# Mutating a nanobody against a ferredoxin subunit

The target was the non-heme iron oxygenase ferredoxin subunit of a Euryarchaeota archaeon.

Target sequence: MVLVKACMTEDVPLNEMREFVLMDRVILIANVDGEFYAMDGTCSHQFANLSLGSRDGFIITCPLHGARFDIRTGKVVQGLGPGERVNDLRAYPVKVIDGCLNIEL

Starting nanobody, numbered sequentially along the chain: EVQLVESGGGLVQAGDSLRLSCTASGRLSDYYVPAWFRQAPGKEREFVSVIIRLLGRTDYADSVRGRFSISADSAKNTVYLQMNSLKPEDTAVYYCAVAEGGYIVGSNRPRDYDHWGQGTQVTVSS

Predicted starting complex, target first:
Amino acid sequence: MVLVKACMTEDVPLNEMREFVLMDRVILIANVDGEFYAMDGTCSHQFANLSLGSRDGFIITCPLHGARFDIRTGKVVQGLGPGERVNDLRAYPVKVIDGCLNIEL
Amino acid sequence: EVQLVESGGGLVQAGDSLRLSCTASGRLSDYYVPAWFRQAPGKEREFVSVIIRLLGRTDYADSVRGRFSISADSAKNTVYLQMNSLKPEDTAVYYCAVAEGGYIVGSNRPRDYDHWGQGTQVTVSS
Repeated sequence: MVLVKACMTEDVPLNEMREFVLMDRVILIANVDGEFYAMDGTCSHQFANLSLGSRDGFIITCPLHGARFDIRTGKVVQGLGPGERVNDLRAYPVKVIDGCLNIEL
Repeated sequence: EVQLVESGGGLVQAGDSLRLSCTASGRLSDYYVPAWFRQAPGKEREFVSVIIRLLGRTDYADSVRGRFSISADSAKNTVYLQMNSLKPEDTAVYYCAVAEGGYIVGSNRPRDYDHWGQGTQVTVSS
């Protein structure tokens, strides 16, 4: 496990989300009412960029076909129905150290 | 220490093409993100283009989209900027930059980058 500096806290404004490249991974970071969460940023269905989707609380909706994920756990909370496989994503611990967001990979 | 050296600048006519190169030396992580910026006289340094090499993704400032193309040669630690259909407005010092830490996709501010080259002058006459 490696703690990697991602950005400053102000780089993810209140109730917004951003796409980050950390090492060779694409990670979605969201500011949910002042608390920061991180999850894989690529939808497991057809590789859509989740940062272009929508957020309602902890629930991230993929912009392509509407699969939904809980950013706290990475787990699928709304799949796409029969014949369309949507897998859980990885969630990452986030630590705020000296005004910087750090992601545990 | 990381060193970035740009080359390929010069004086050209409007409509011409140029290819800039930036070669990195020193220790860089395998996941570094190279970009091009430019600065015209009296103006702020502005983003031109970025390539996320490991993921094959590129982005461009609107003013150059469709005319400029960024590419990389990982074996040579070199990034290129192909500049086509040059305009007098493209006249600037072009800088190579590298981000080694976390990179915010789409932010593209100078402060997001850790290492900078000395720049190479591109002058486009009308």

All structures and outcomes here were computer predictions, and none was measured in a laboratory.

## I104L

Once I104L was adopted, the binder was predicted to bind more tightly. In CDR3, isoleucine had packed against target C7, D11 and F20. Leucine kept F20 and traded the other two for R18, while binder L54 gained a contact with target V21. Leucine branches farther from the backbone, which may have suited the surface formed by R18 and F20. This candidate became the working design.

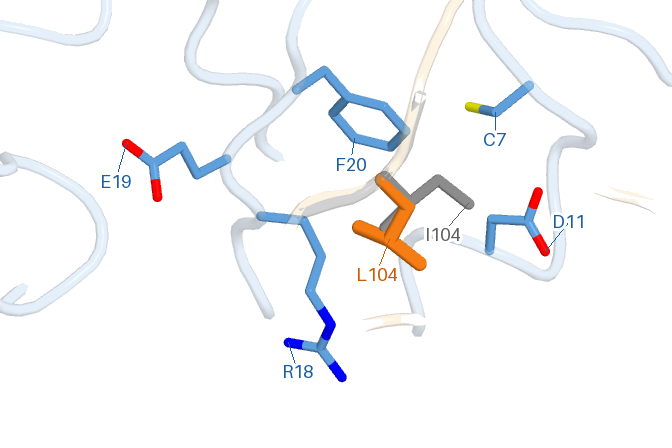
I104L beside target C7, D11, R18 and F20, with the old side chain gray, the new one orange and target residues blue. The close-ups each come from a single predicted structure, whose polar contacts are dashed; only those that persist from model to model count as bonds in the text.

## Y103D

What Y103D did was sharply reduce predicted binding. The backbone of this CDR3 tyrosine had formed a hydrogen bond with that of target V21, but the variant had no reliable pose. Aspartate has the same backbone groups, so losing the ring or adding a charge was the likelier cause.

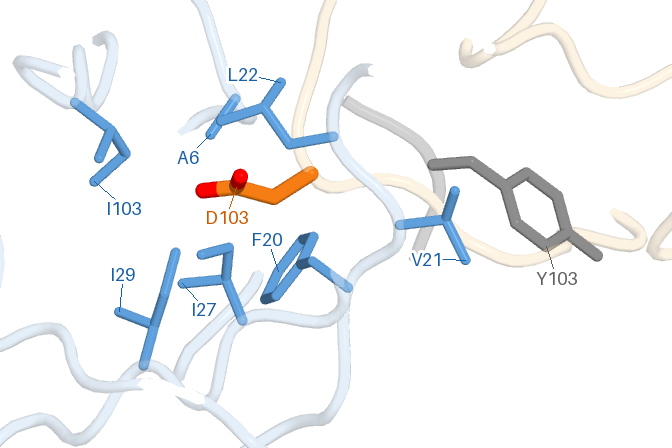
Y103D laid onto the earlier pose, near target F20, V21 and L22.

## L104F

Under L104F, modelled binding was far worse. Phenylalanine kept leucine's contacts with target R18 and F20 and added C7, D11 and V12, while binder L54 lost target V21. Touching more residues did not mean fitting better, and the rigid ring may have been too bulky here.

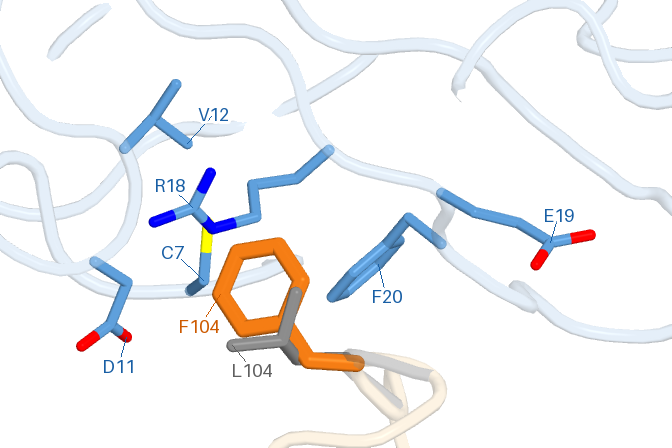
L104F among target C7, D11, V12, R18 and F20.

## L104A

With L104A, the binder was expected to grip more loosely than the working design. Alanine still touched target F20 but no longer reached R18. Taken together, the substitutions suggested that this site preferred a medium-sized hydrophobic side chain with leucine's shape.

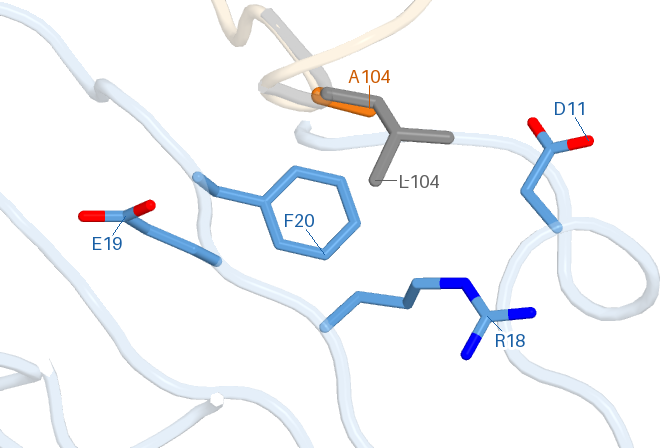
L104A near target R18 and F20.

## V105K

The prediction for V105K was a large loss of binding. Valine, in CDR3, had made a backbone hydrogen bond with target E19 and packed against E19 and F20. Lysine kept the E19 contacts but lost F20, and formed no salt bridge despite the nearby acid. Contacts also shifted at binder Y31, I52 and L54, suggesting that the disturbance spread beyond CDR3.

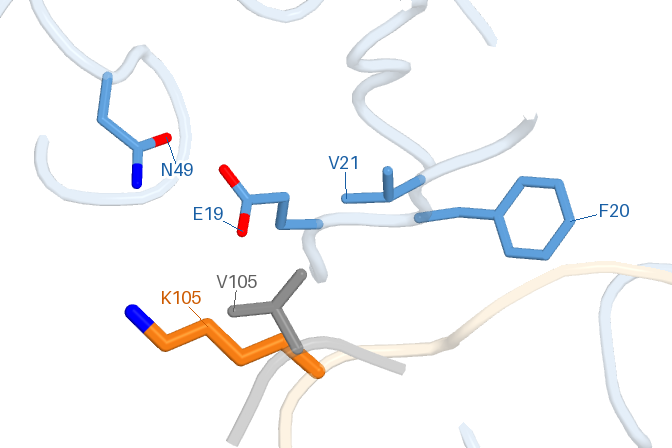
V105K near target E19, F20, V21 and N49.

## V105A

For V105A, binding was expected to fall steeply. Alanine retained the hydrogen bond and packing with target E19 but lost F20, and binder L54 lost target V21. Since alanine adds neither charge nor bulk, the missing hydrophobic packing was a plausible cause.

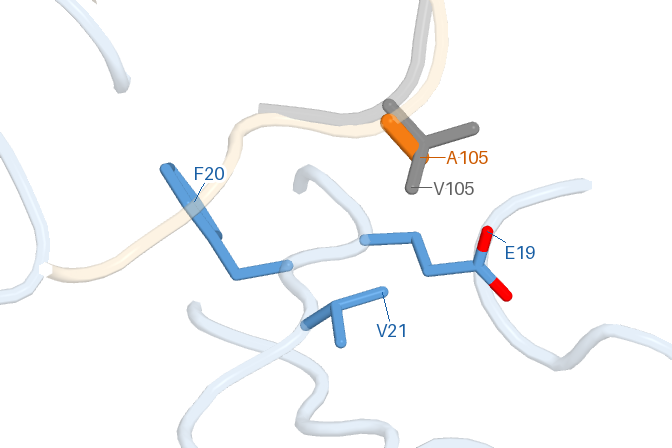
V105A beside target E19, F20 and V21.

## Y103L

Once Y103L was introduced, the binder was predicted to bind more loosely. The backbone hydrogen bond with target V21 survived, and binder I52 replaced L54 against that residue. Binder D112 also moved away from the like charge of target D11, without a net benefit. Leucine preserved a pose where aspartate had not, so hydrophobic bulk may have partly replaced the ring.

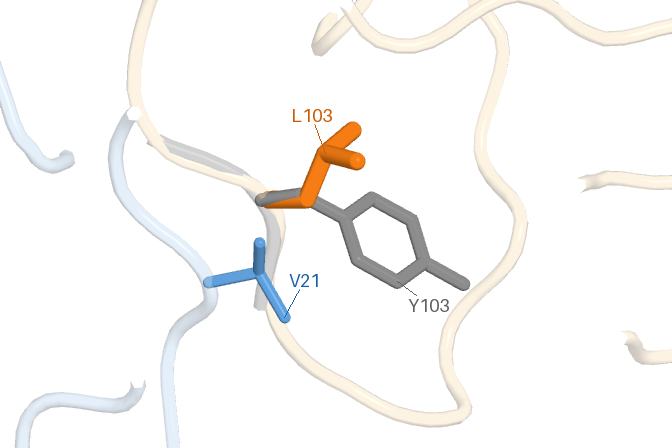
Y103L beside target V21.

## V105F

The effect of V105F was a steep drop in predicted binding. Phenylalanine kept the contacts with target E19 but lost F20, and binder I52 again replaced L54 against target V21. Lysine, alanine and phenylalanine had all lost F20, suggesting that valine's compact, branched shape mattered more than hydrophobicity alone.

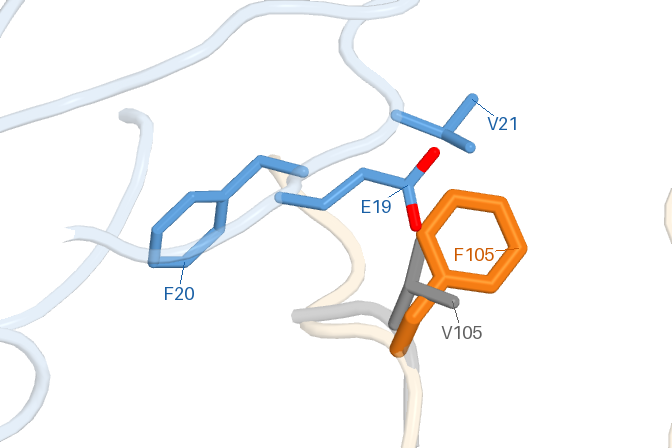
V105F beside target E19, F20 and V21.

## R57L

Under R57L, computed binding was much weaker. Arginine, in CDR2, had formed a salt bridge with target E19, whereas leucine made no lasting contact. Binder L54 also lost target V21. Shorter and uncharged, leucine could not pair with the carboxylate, which probably accounted for the loss.

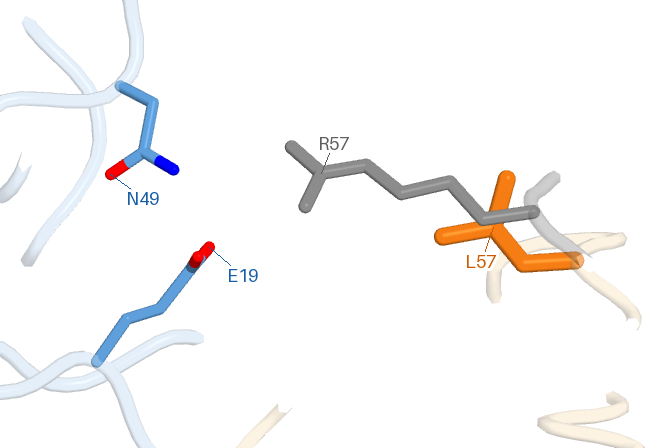
R57L near target E19 and N49.

## G101P

With G101P, the predicted grip was far looser than that of the working design. This CDR3 glycine had only brushed target K5, V21 and L22, yet the proline variant could not be placed with confidence. Proline restricts the backbone and removes its amide hydrogen, which may have disrupted the loop's shape.

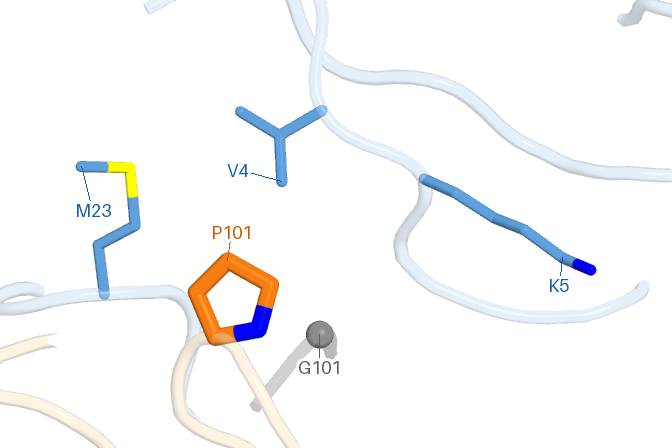
G101P laid onto the earlier pose, near target V4, K5 and M23.

## L54A

The prediction for L54A was essentially no change in binding. Leucine, in CDR2, had packed against target V21, D24, R25 and V26. Alanine kept only D24, while binder I52 picked up V21, perhaps compensating. The loss of the L54 contact with V21 was therefore unlikely to explain the earlier declines by itself. The working design kept leucine.

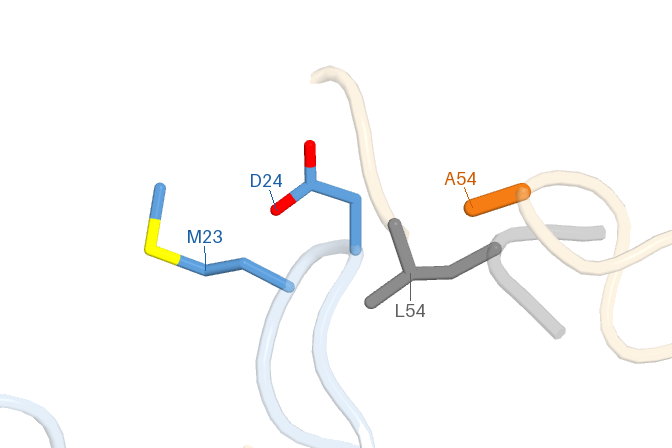
L54A near target M23 and D24, with the old binder laid onto the new pose.

## Y103N

For Y103N, binding was expected to fall sharply. No dependable pose remained in which to look for the backbone hydrogen bond with target V21. Because neutral asparagine fared like aspartate, charge alone was an unlikely explanation. The position appeared to need a large, mostly nonpolar side chain.

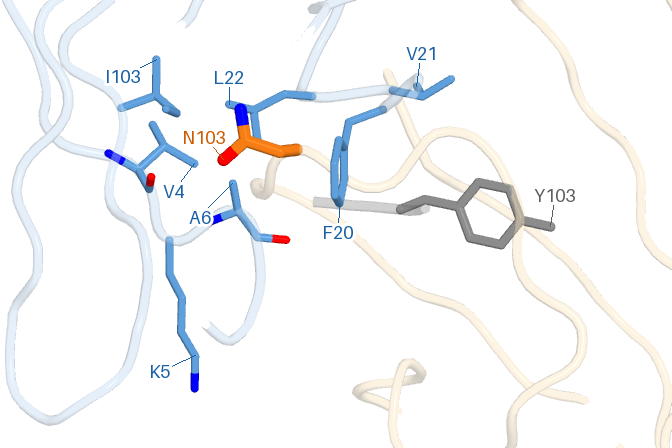
Y103N laid onto the earlier pose, near target F20, V21 and L22.

## G101E

Once G101E was adopted, the binder was predicted to bind more tightly. Glutamate lightly touched target V4 and M23 in addition to glycine's K5, V21 and L22. Attraction to K5 was conceivable, but no salt bridge appeared, and these glancing contacts did not clearly explain the gain. The working design now carried I104L/G101E.

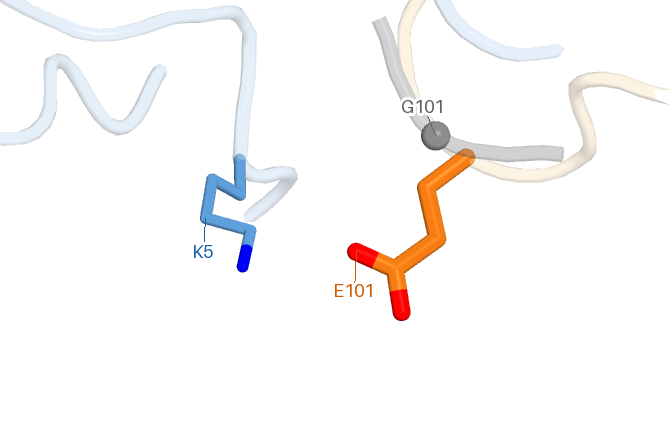
G101E near target K5.

## N108R

What N108R did was greatly reduce predicted binding. This CDR3 asparagine had no persistent contact with the target, yet the arginine variant had no trustworthy pose. The contacts offered no explanation, although asparagine may have supported the loop's own conformation.

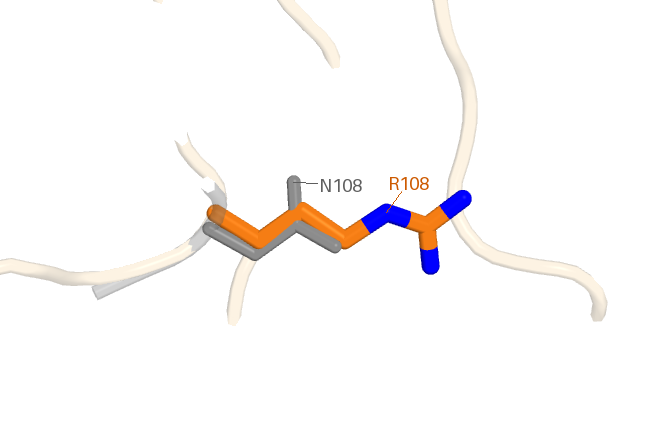
N108R laid onto the earlier pose, with no target residue close enough to be drawn.

## G102F

Under G102F, modelled binding was far worse. The backbone of this CDR3 glycine had made a hydrogen bond with that of target K5, and the variant's placement was uncertain. With the main chains so close, there may have been no room for a ring.

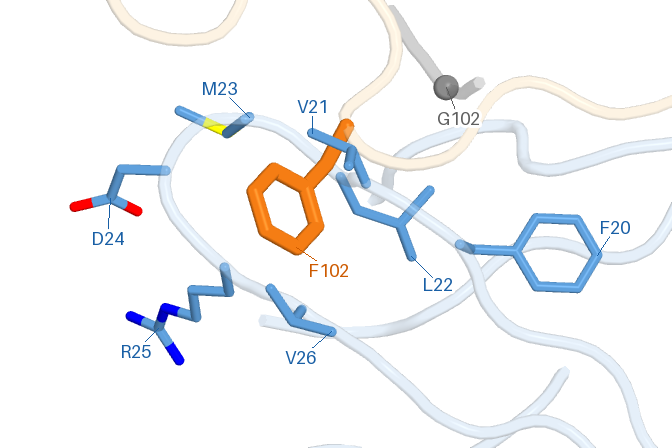
G102F laid onto the earlier pose, near target F20 through V26.

## G102E

With G102E, the expected grip was much looser than that of the working design. Again, a pose with a backbone bond to target K5 gave way to no reliable pose. Aromatic and acidic replacements had fared alike, pointing to a need for glycine's small size or backbone freedom.

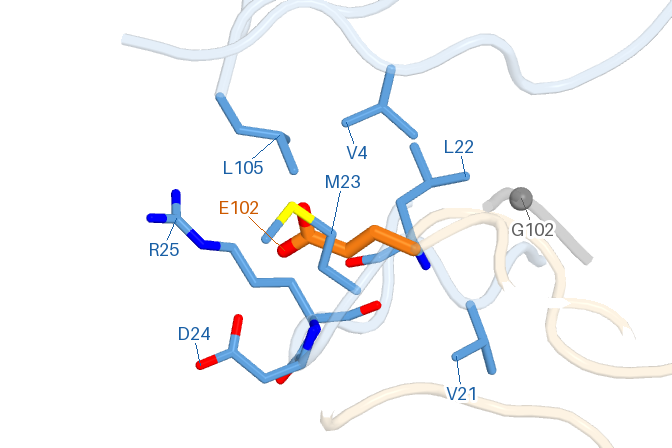
G102E laid onto the earlier pose, near target V4 and V21 through R25.

## R109I

The prediction for R109I was a loss of binding. Arginine, in CDR3, had formed a salt bridge with target D11, while isoleucine found no stable partner. The decline was smaller than with R57L, perhaps because binder R111 also paired with D11.

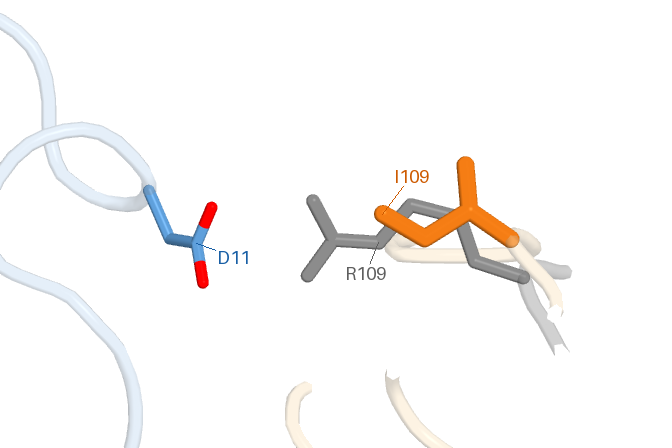
R109I near target D11.

## Y31D

For Y31D, binding was expected to fall. Tyrosine, in CDR1, had packed against target M23 and D24. Aspartate kept only D24, and binder L55 lost target V21. Replacing a ring against methionine with a negative charge beside another aspartate was probably unfavorable on both counts.

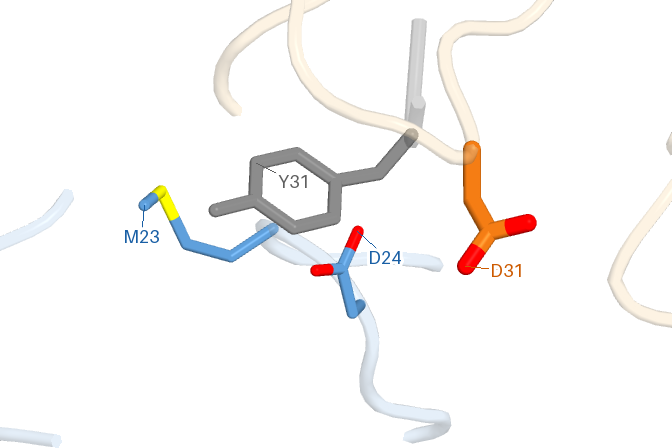
Y31D beside target M23 and D24.

## E100N

Once E100N was adopted, the binder was predicted to bind more tightly. Neither residue at this CDR3 position made a sustained target contact, but the surroundings rearranged. Binder E101 gained a backbone hydrogen bond and packing with target M23, and binder S29 replaced Y31 against that methionine. Binder G102 lost its hydrogen bond with target K5. The benefit was probably indirect, perhaps because removing a charge let the loop settle differently. The mutation joined the working design.

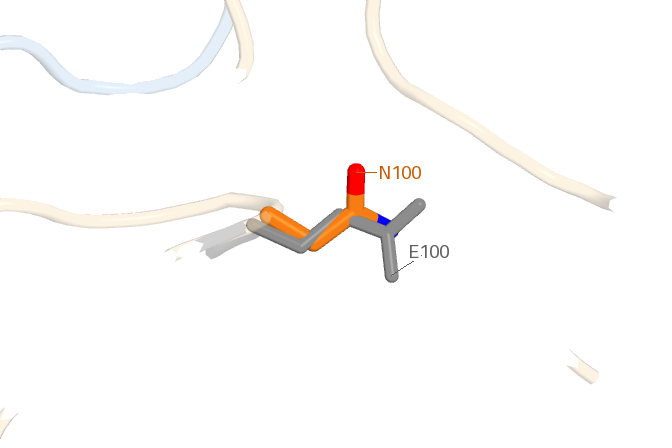
E100N, with no target residue close enough to be drawn.

## The final design

The best design overall carried E100N/G101E/I104L. Its interface was modelled with confidence, and its predicted binding was far better than that of the starting nanobody.

Final sequence: EVQLVESGGGLVQAGDSLRLSCTASGRLSDYYVPAWFRQAPGKEREFVSVIIRLLGRTDYADSVRGRFSISADSAKNTVYLQMNSLKPEDTAVYYCAVANEGYLVGSNRPRDYDHWGQGTQVTVSS

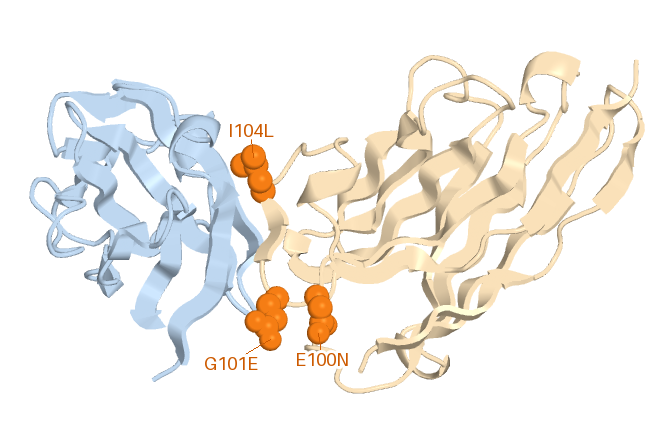
The final complex, with the target pale blue, the binder pale orange and side chains that differ from the start shown as orange spheres.

## What this target wanted from a binder

The predictions favored a CDR3 lying along the target strand and the loop that followed it, with backbone hydrogen bonds from binder V105, Y103 and E101 to target E19, V21 and M23, respectively. Side chains still mattered along this stretch. Tyrosine was preferred at binder position 103, leucine at 104 against target R18 and F20, and valine at 105 against target E19 and F20. In the same loop, the models favored asparagine at 100, glutamate at 101, glycine at 102 and asparagine at 108, although neither asparagine had a steady target contact.

Around this core, the predictions favored positive charges opposite the target's acids: binder R57 with E19, and binder R109 with D11, joined by the untested R111. Binder Y31 was preferred to aspartate beside target D24. Binder L54 and L55 covered target V21 and V26, though position 54 tolerated alanine.

The predictions argued against small polar residues at binder position 103, larger or smaller side chains at 104 and 105, proline at 101, bulk at 102, arginine at 108, and hydrophobic replacements for the arginines at 57 and 109.